The target is a KTSC domain-containing protein from Colwelliaceae.

Target sequence: MPKIKIVHDRNTQDYARVRITNETREELLCYVAINGYKIKFRLPPLNSSKWYKATDTRFNSSHFSTWCDYMELYPQYQKKRF

Starting antibody Fv, numbered sequentially along each chain: VH: QVQLQESGPGLVKPSETLSLTCTVSGFSLTYYNIHWVRQAPGKGLEWLGVIYYDGDTDYNTPFTSRLTISVDTSKNQFSLKLSSVTAADTAVYYCARTFLQYFDHWGQGTLVTVSS VL: EIVLTQSPDFQSVTPKEKVTITCRASQSVGDDLHWYQQKPDQSPKLLIKHATTLQSGIPSRFSGSGSGTDFTLTINSLEAEDAATYYCQQSDSDPPTFGQGTKLEIK

Computed backbone of the complex, before any changes:
């Protein structure tokens, strides 16, 4: 598993949200999922994603699922825009 | 070597739109988030917003109605537009790059004065 | 929004002395606290990242400590070139925020 840092907080409208920082020197393929909905994105080396927000104020940090792996292992996604 | 350089008109009349560019070199725009930070004369630093490596933006709450940050990747340029300016918008404007979550490189800054 | 409060606002110091600047966060920021130096008419320059890690090229007389809400920047033997304004910045939550600054002058 690549070295990443996952941070959770709540925004000013009280929605839970998550941000992933890539602490490796390799591009990652990541997803964030909550309530059955999944968003895939690329995450550049040594940088942070935008915040991904829950759709309902009743969700908390434990409702998020996150995953990242090295983009080089997924050539079918290397040219894809997400 | 990483470089960021702000440019713009220096003087803007009240109620008009402040427009700045940040020209970058030495790194790939598709790998870094670019932020705008300003500093009123004799005052501290105020974060304005960010454009992420994927082109999405996020703005500090007081500026959401007036601020637009954009990128032109063919020119290695980021742009800031701030509409309906007042004297309170007089400041030195910086573009800066993050590494992880800290600002590792800053432009030299450009002073914008809002005066009639 | 996380408020960072620095102390002191201003300090006049003698060369070779030890200087301590503090930064207090309104809520925990973990170790996501960074220090910058700004000399007159210049942009900020990163000194310390993640509370304690010295940035490459920064003299070893600078050090950082703390976690959570209370942070300290220390200059162990002040040099004349260290006259500047110092800012802390948190990256734990958006928006990123800065302390109000601490101005150091040489006696």
């Amino acid at each position: 598993m690549p070295k990443i840092k996952i941070v959770h907080d709540r925004n000013t409208q009280d929605y839970a949200r998550v941000r992933i920082t890539n602490e490796t020197r390799e591009e990652l393929l990541c997803y964030v999922a909550i309530n059955g909905y999944k968003i895939k994105f690329r995450l550049p080396p040594l940088n942070s994603s935008k915040w991904y927000k829950a759709t309902d104020t009743r969700f908390n940090s434990s409702h998020f699922s996150t995953w990242c792996d090295y983009m080089e292992l997924y050539p079918q996604y290397q040219k894809k825009r997400f | 070597q990483v470089q960021l350089q702000e440019s713009g008109p220096g003087l803007v009349k009240p109620s008009e739109t402040l427009s700045l560019t940040c020209t970058v070199s030495g790194f790939s725009l598709t790998y870094y988030n670019i932020h705008w930070v300003r500093q009123a004369p004799g005052k501290g630093l105020e974060w304005l917003g960010v454009i992420y490596y994927d082109g999405d933006t996020d703005y500090n709450t007081p500026f959401t109605s007036r601020l637009t940050i954009s990128v032109d990747t063919s020119k290695n340029q980021f742009s800031l537009k701030l509409s309906s300016v007042t004297a309170a918008d007089t400041a030195v404007y910086y573009c800066a790059r993050t590494f992880l979550q800290y600002f590792d490189h800053w432009g030299q800054g450009t002073l914008v004065t809002v005066s009639s | 929004e996380i408020v960072l409060t620095q102390s002191p606002d201003f300090q006049s110091v003698t060369p070779k002395e030890k200087v301590t600047i503090t930064c207090r966060a309104s809520q925990s920021v973990g170790d996501d606290l960074h220090w910058y130096q700004q000399k007159p008419d210049q942009s900020p320059k990163l000194l310390i990242k993640h509370a304690t890690t010295l940035q490459s090229g920064i003299p070893s007389r600078f050090s950082g400590s703390g976690s959570g809400t209370d942070f300290t920047l220390t200059i162990n033997s002040l040099e004349a070139e260290d006259a500047a304004t110092y800012y802390c910045q948190q990256s734990d939550s958006d928006p990123p925020t800065f302390g109000q600054g601490t101005k150091l002058e040489i006696k």

All structures and binding effects described here are model predictions, and none is an experimental measurement.

The first design changes heavy-chain N to Q at position 33, and the edit is predicted to be harmful. In CDR-H1, N33 makes a hydrogen bond to the backbone of target S48, a strand residue. The Q33 variant cannot be placed reliably, so its contacts are unknown. Glutamine offers the same amide one methylene farther out, which may be too long for a partner as fixed as a strand backbone. N33 stays.

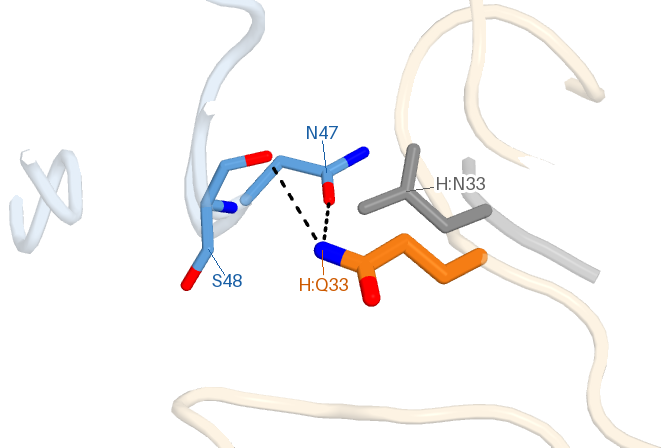
Heavy-chain N to Q at position 33, with the old side chain in gray, the new one in orange and target N47 and S48 in blue. Only one of the repeated predictions is pictured each time, with dashes for its possible hydrogen bonds; some don't hold up in repeat predictions, and the text doesn't count them.

With heavy-chain L to V at position 100, the design scores below the starting antibody. L100 in CDR-H3 rests against target T21, E23 and L46, while its main chain hydrogen-bonds to the backbone of L46 and to S48. The valine model is too uncertain to read. A shorter side chain that branches next to the backbone could both underfill this site and disturb those bonds. L100 is retained.

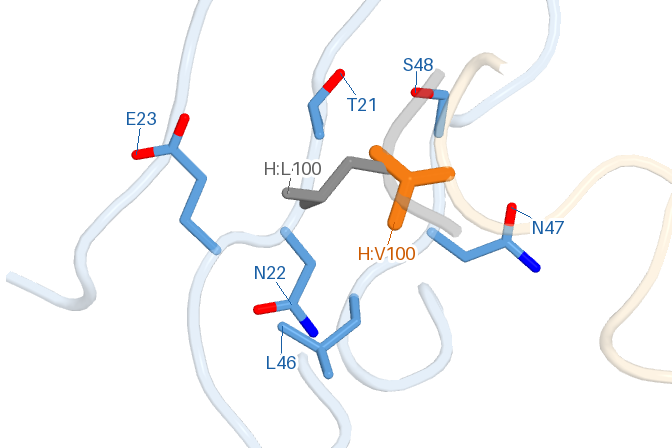
Heavy-chain L to V at position 100, shown with target T21, E23, L46 and S48.

Heavy-chain Y to N at position 31 gives a far better predicted binder. Both residues lie against target P44 and reach target N47 through a backbone hydrogen bond, but asparagine adds a hydrogen bond to target R42. A compact amide that can accept a bond from arginine seems to suit this part of CDR-H1 better than a large ring. Farther away, light-chain S93 gains a hydrogen bond to target D9, and light-chain D94 loses its salt bridge with target R19. This becomes the best design so far.

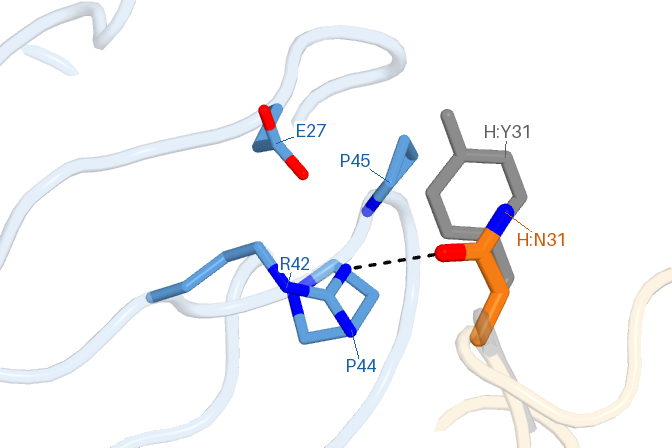
Heavy-chain Y to N at position 31, shown with target R42, P44 and P45.

Next door, heavy-chain Y to T at position 32 is predicted to be harmless, scoring about level with the best design so far. Tyrosine only grazes target N47, and threonine does the same. The ring apparently contributes little to the interface, so a small polar residue can stand in for it. The edit is not carried forward.

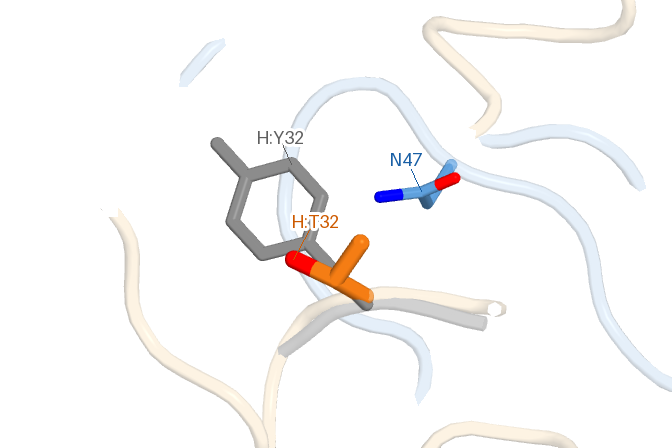
Heavy-chain Y to T at position 32, beside target N47.

The modelled interface deteriorates sharply with heavy-chain Y to L at position 53. This CDR-H2 tyrosine spreads across target R42, L43 and P44 and hydrogen-bonds to the backbone of R42. No dependable arrangement emerges for the leucine variant. Leucine is hydrophobic but has neither a broad flat face nor a hydroxyl, and the loss of either could account for the drop. Y53 is kept.

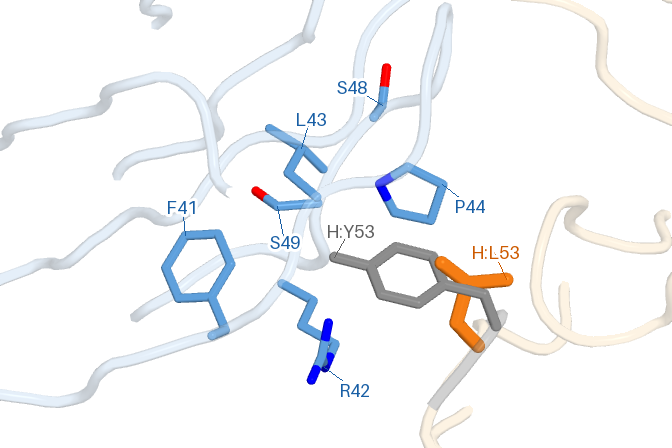
Heavy-chain Y to L at position 53, shown with target F41, R42, L43 and P44.

Heavy-chain Y to Q at position 52 is predicted to be strongly damaging. Y52, also in CDR-H2, leans on target loop residues S49 and K50, the same lysine that forms salt bridges with heavy-chain D54 and D56. The prediction leaves the placement of Q52 unresolved. The ring plausibly gives the lysine's long aliphatic stem a firm surface that flexible glutamine cannot supply. The edit is dropped.

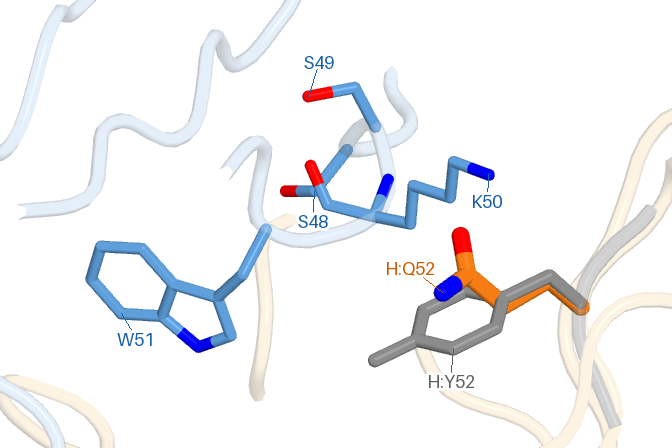
Heavy-chain Y to Q at position 52, near target S49, K50 and W51.

A design with heavy-chain N to V at position 31 scores far below the best design so far. N31 hydrogen-bonds to target R42, touches P44 and holds N47 through its backbone, whereas the valine variant yields no trustworthy contacts. Valine is similar in size but has no polar group. Taken with the tyrosine result, this suggests that a small residue is not enough and that a well-placed hydrogen-bonding group matters. N31 remains.

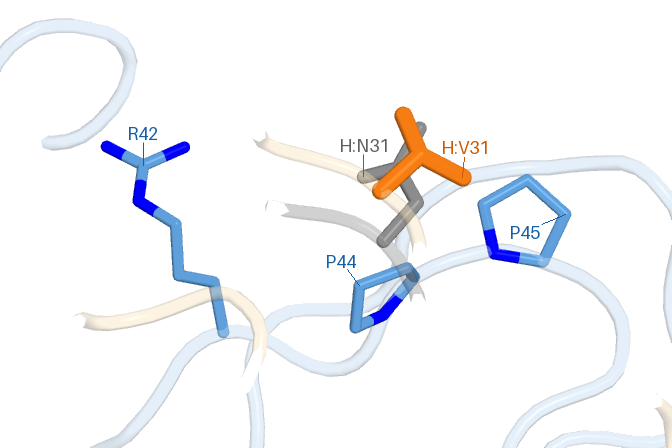
Heavy-chain N to V at position 31, with target R42, P44 and P45.

Heavy-chain L to H at position 100 makes a much poorer predicted binder. Histidine preserves the backbone hydrogen bonds to target L46 and S48 and still sits against T21 and L46, but it trades the packing against E23 for a hydrogen bond. Light-chain S93 also loses its bond to target D9. These modest changes do not fully explain so large a fall. One possibility is that partly burying a polar ring costs more than the new bond returns. L100 stays.

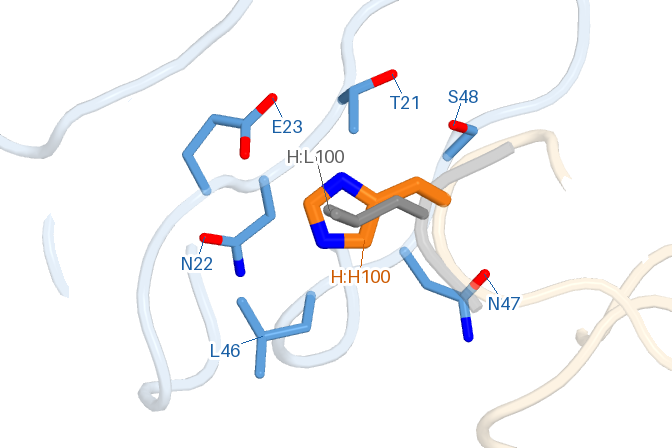
Heavy-chain L to H at position 100, among target T21, E23, L46 and S48.

Light-chain S to Y at position 93 is predicted to be harmful. The CDR-L3 serine hydrogen-bonds to target D9, while tyrosine finds no lasting contact with the target, probably because its hydroxyl sits too far out to take over the bond. Target K5 also switches partners, gaining a salt bridge with light-chain D92 and losing the one with light-chain D31. S93 is retained.

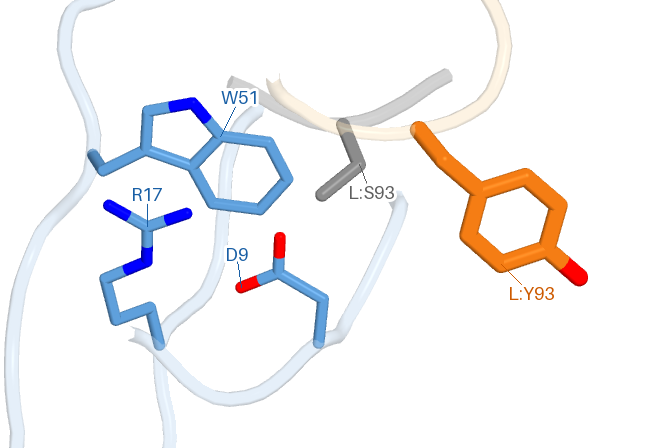
Light-chain S to Y at position 93, shown with target D9, R17 and W51.

With light-chain D to G at position 92, the modelled interface improves. The CDR-L3 aspartate only brushes target V7, R19 and W51, and glycine remains in marginal contact with V7 and W51, so the contacts offer no clear explanation. Removing a charge near nonpolar side chains may help, or glycine may let the loop settle more comfortably. Light-chain G92 joins heavy-chain N31 in the best design so far.

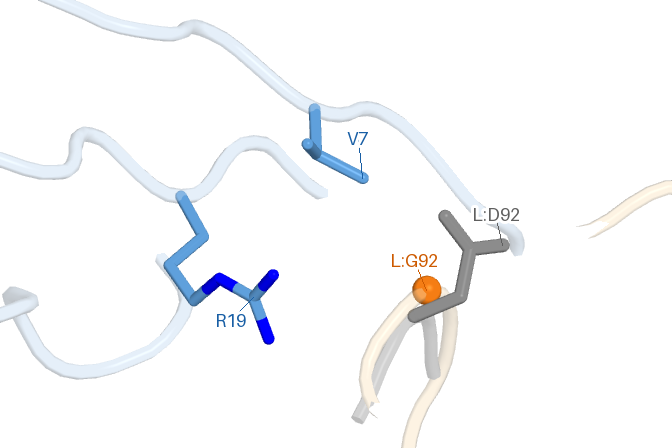
Light-chain D to G at position 92, beside target V7 and R19.

Heavy-chain F to L at position 99 is predicted to be tolerated, with no clear gain or loss. Either CDR-H3 residue presses against target L46, which suggests that this contact needs hydrophobic surface more than an aromatic ring. Elsewhere, heavy-chain Y53 gains contact with target S49, and light-chain D94 regains its salt bridge with target R19. Against that, heavy-chain L100 loses target T21, while light-chain D31 and S93 lose target K5 and D9, respectively. These shifts may roughly cancel, and F99 is kept.

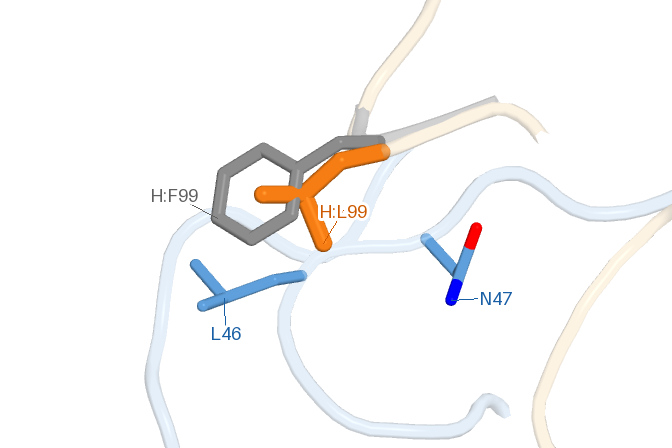
Heavy-chain F to L at position 99, next to target L46 and N47.

Heavy-chain Y to I at position 53 scores far below the best design so far. Isoleucine reaches only target P44, giving up the tyrosine's contacts with R42 and L43 and its hydrogen bond to the R42 backbone. Heavy-chain L100 also comes away from target T21, although light-chain D94 pairs with target R19. As with leucine, hydrophobicity alone appears unable to replace the tyrosine's reach and hydroxyl. The edit is set aside.

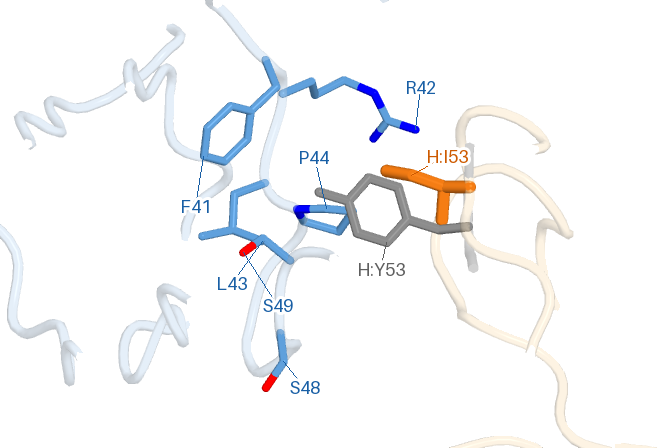
Heavy-chain Y to I at position 53, shown with target R42, L43, P44 and S49.

Light-chain D to W at position 94 leaves the design scoring about the same. In CDR-L3, D94 lies against target W51, hydrogen-bonds to it and makes a backbone hydrogen bond to target D9. Tryptophan keeps only the packing against W51. Heavy-chain L100 and Q101 lose contact with target T21 and R19, respectively, and light-chain D31 loses its salt bridge with target K5. Contact between the two indole rings may offset these losses, but the edit is not adopted.

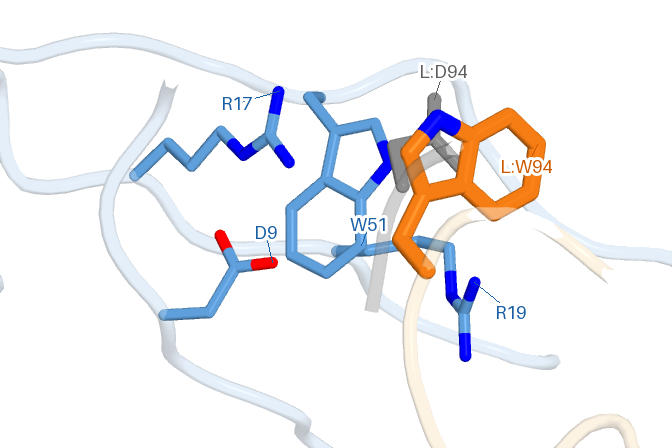
Light-chain D to W at position 94, with target D9, R17, R19 and W51.

Light-chain D to Q at position 94 is predicted to be advantageous. Glutamine preserves both kinds of contact with target W51 and the backbone hydrogen bond to D9, and it adds a backbone hydrogen bond to target R17. Heavy-chain Q101 no longer rests on target R19. A neutral amide probably suits the site because it keeps the polar bonding that tryptophan loses without placing a negative charge near target D9. Q94 is carried into the best design so far.

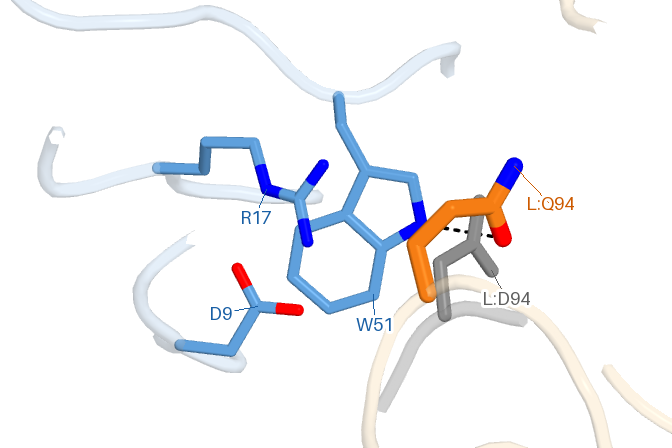
Light-chain D to Q at position 94, with target D9, R17 and W51.

Heavy-chain Q to Y at position 101 gives a poorer predicted binder. In the current model, this CDR-H3 glutamine touches target T21 and hydrogen-bonds to it. Tyrosine loses that bond, lies against target K5 and T21, and hydrogen-bonds to target E23 instead. The cause is not obvious from the contacts, though the T21 bond may be the more useful one, or the ring may crowd the charged K5. Q101 stays.

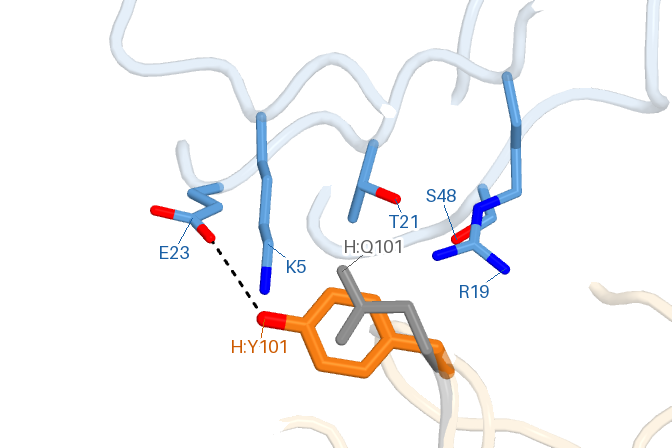
Heavy-chain Q to Y at position 101, shown with target K5, R19, T21 and E23.

Heavy-chain Y to L at position 53, now in a design carrying light-chain G92 and Q94, is predicted to be very harmful. This time the leucine can be placed, and it contacts only target P44. The tyrosine's coverage of target R42, L43 and S49 disappears along with the hydrogen bond to the R42 backbone, while heavy-chain Q101 regains contact with target R19. The resemblance to the isoleucine result supports the inference that these aliphatic residues cannot span the site. Y53 remains.

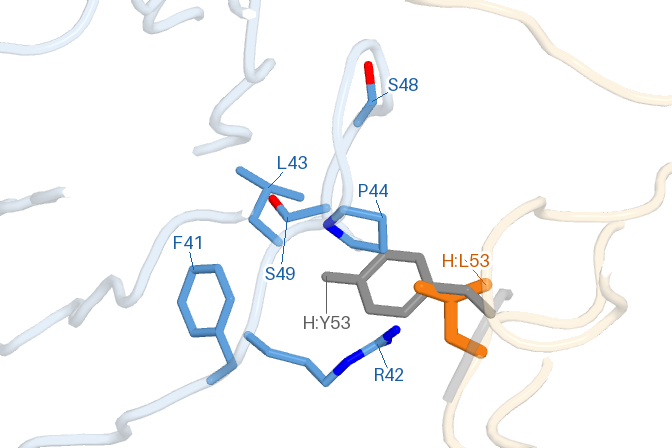
Heavy-chain Y to L at position 53, alongside target R42, L43, P44 and S49.

The best design overall combines heavy-chain Y to N at position 31, light-chain D to G at position 92 and light-chain D to Q at position 94. It is a far better predicted binder than the start, and its interface is modelled with confidence.

Final sequence: VH: QVQLQESGPGLVKPSETLSLTCTVSGFSLTNYNIHWVRQAPGKGLEWLGVIYYDGDTDYNTPFTSRLTISVDTSKNQFSLKLSSVTAADTAVYYCARTFLQYFDHWGQGTLVTVSS VL: EIVLTQSPDFQSVTPKEKVTITCRASQSVGDDLHWYQQKPDQSPKLLIKHATTLQSGIPSRFSGSGSGTDFTLTINSLEAEDAATYYCQQSGSQPPTFGQGTKLEIK

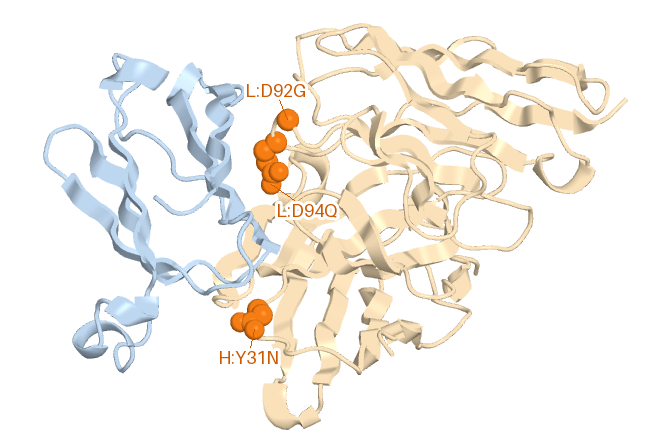
The whole final complex, with the target in pale blue, the binder in pale orange and the side chains that differ from the start as orange spheres.

Against this target, the predictions favor a heavy chain that follows the stretch from target R42 to K50 closely. They favor tyrosines at heavy-chain positions 52 and 53, short amides at 31 and 33 for target R42 and S48, and leucine at 100, where packing accompanies backbone hydrogen bonds. Heavy-chain position 101 does better with glutamine than tyrosine, while 99 accepts phenylalanine or leucine and 32 accepts tyrosine or threonine. In the light chain, the models prefer glycine at 92, serine at 93 for target D9, and glutamine at 94 beside target W51. Heavy-chain D54 and D56 pair with target K50, and light-chain D31 and D32 with target K5, though no edit tests these salt bridges directly.

The largest predicted penalties come from an aliphatic residue at heavy-chain 53, glutamine at 52, valine or tyrosine at 31, and histidine at 100. The predictions also disfavor lengthening heavy-chain N33, shortening heavy-chain L100 and putting a bulky ring in place of light-chain S93.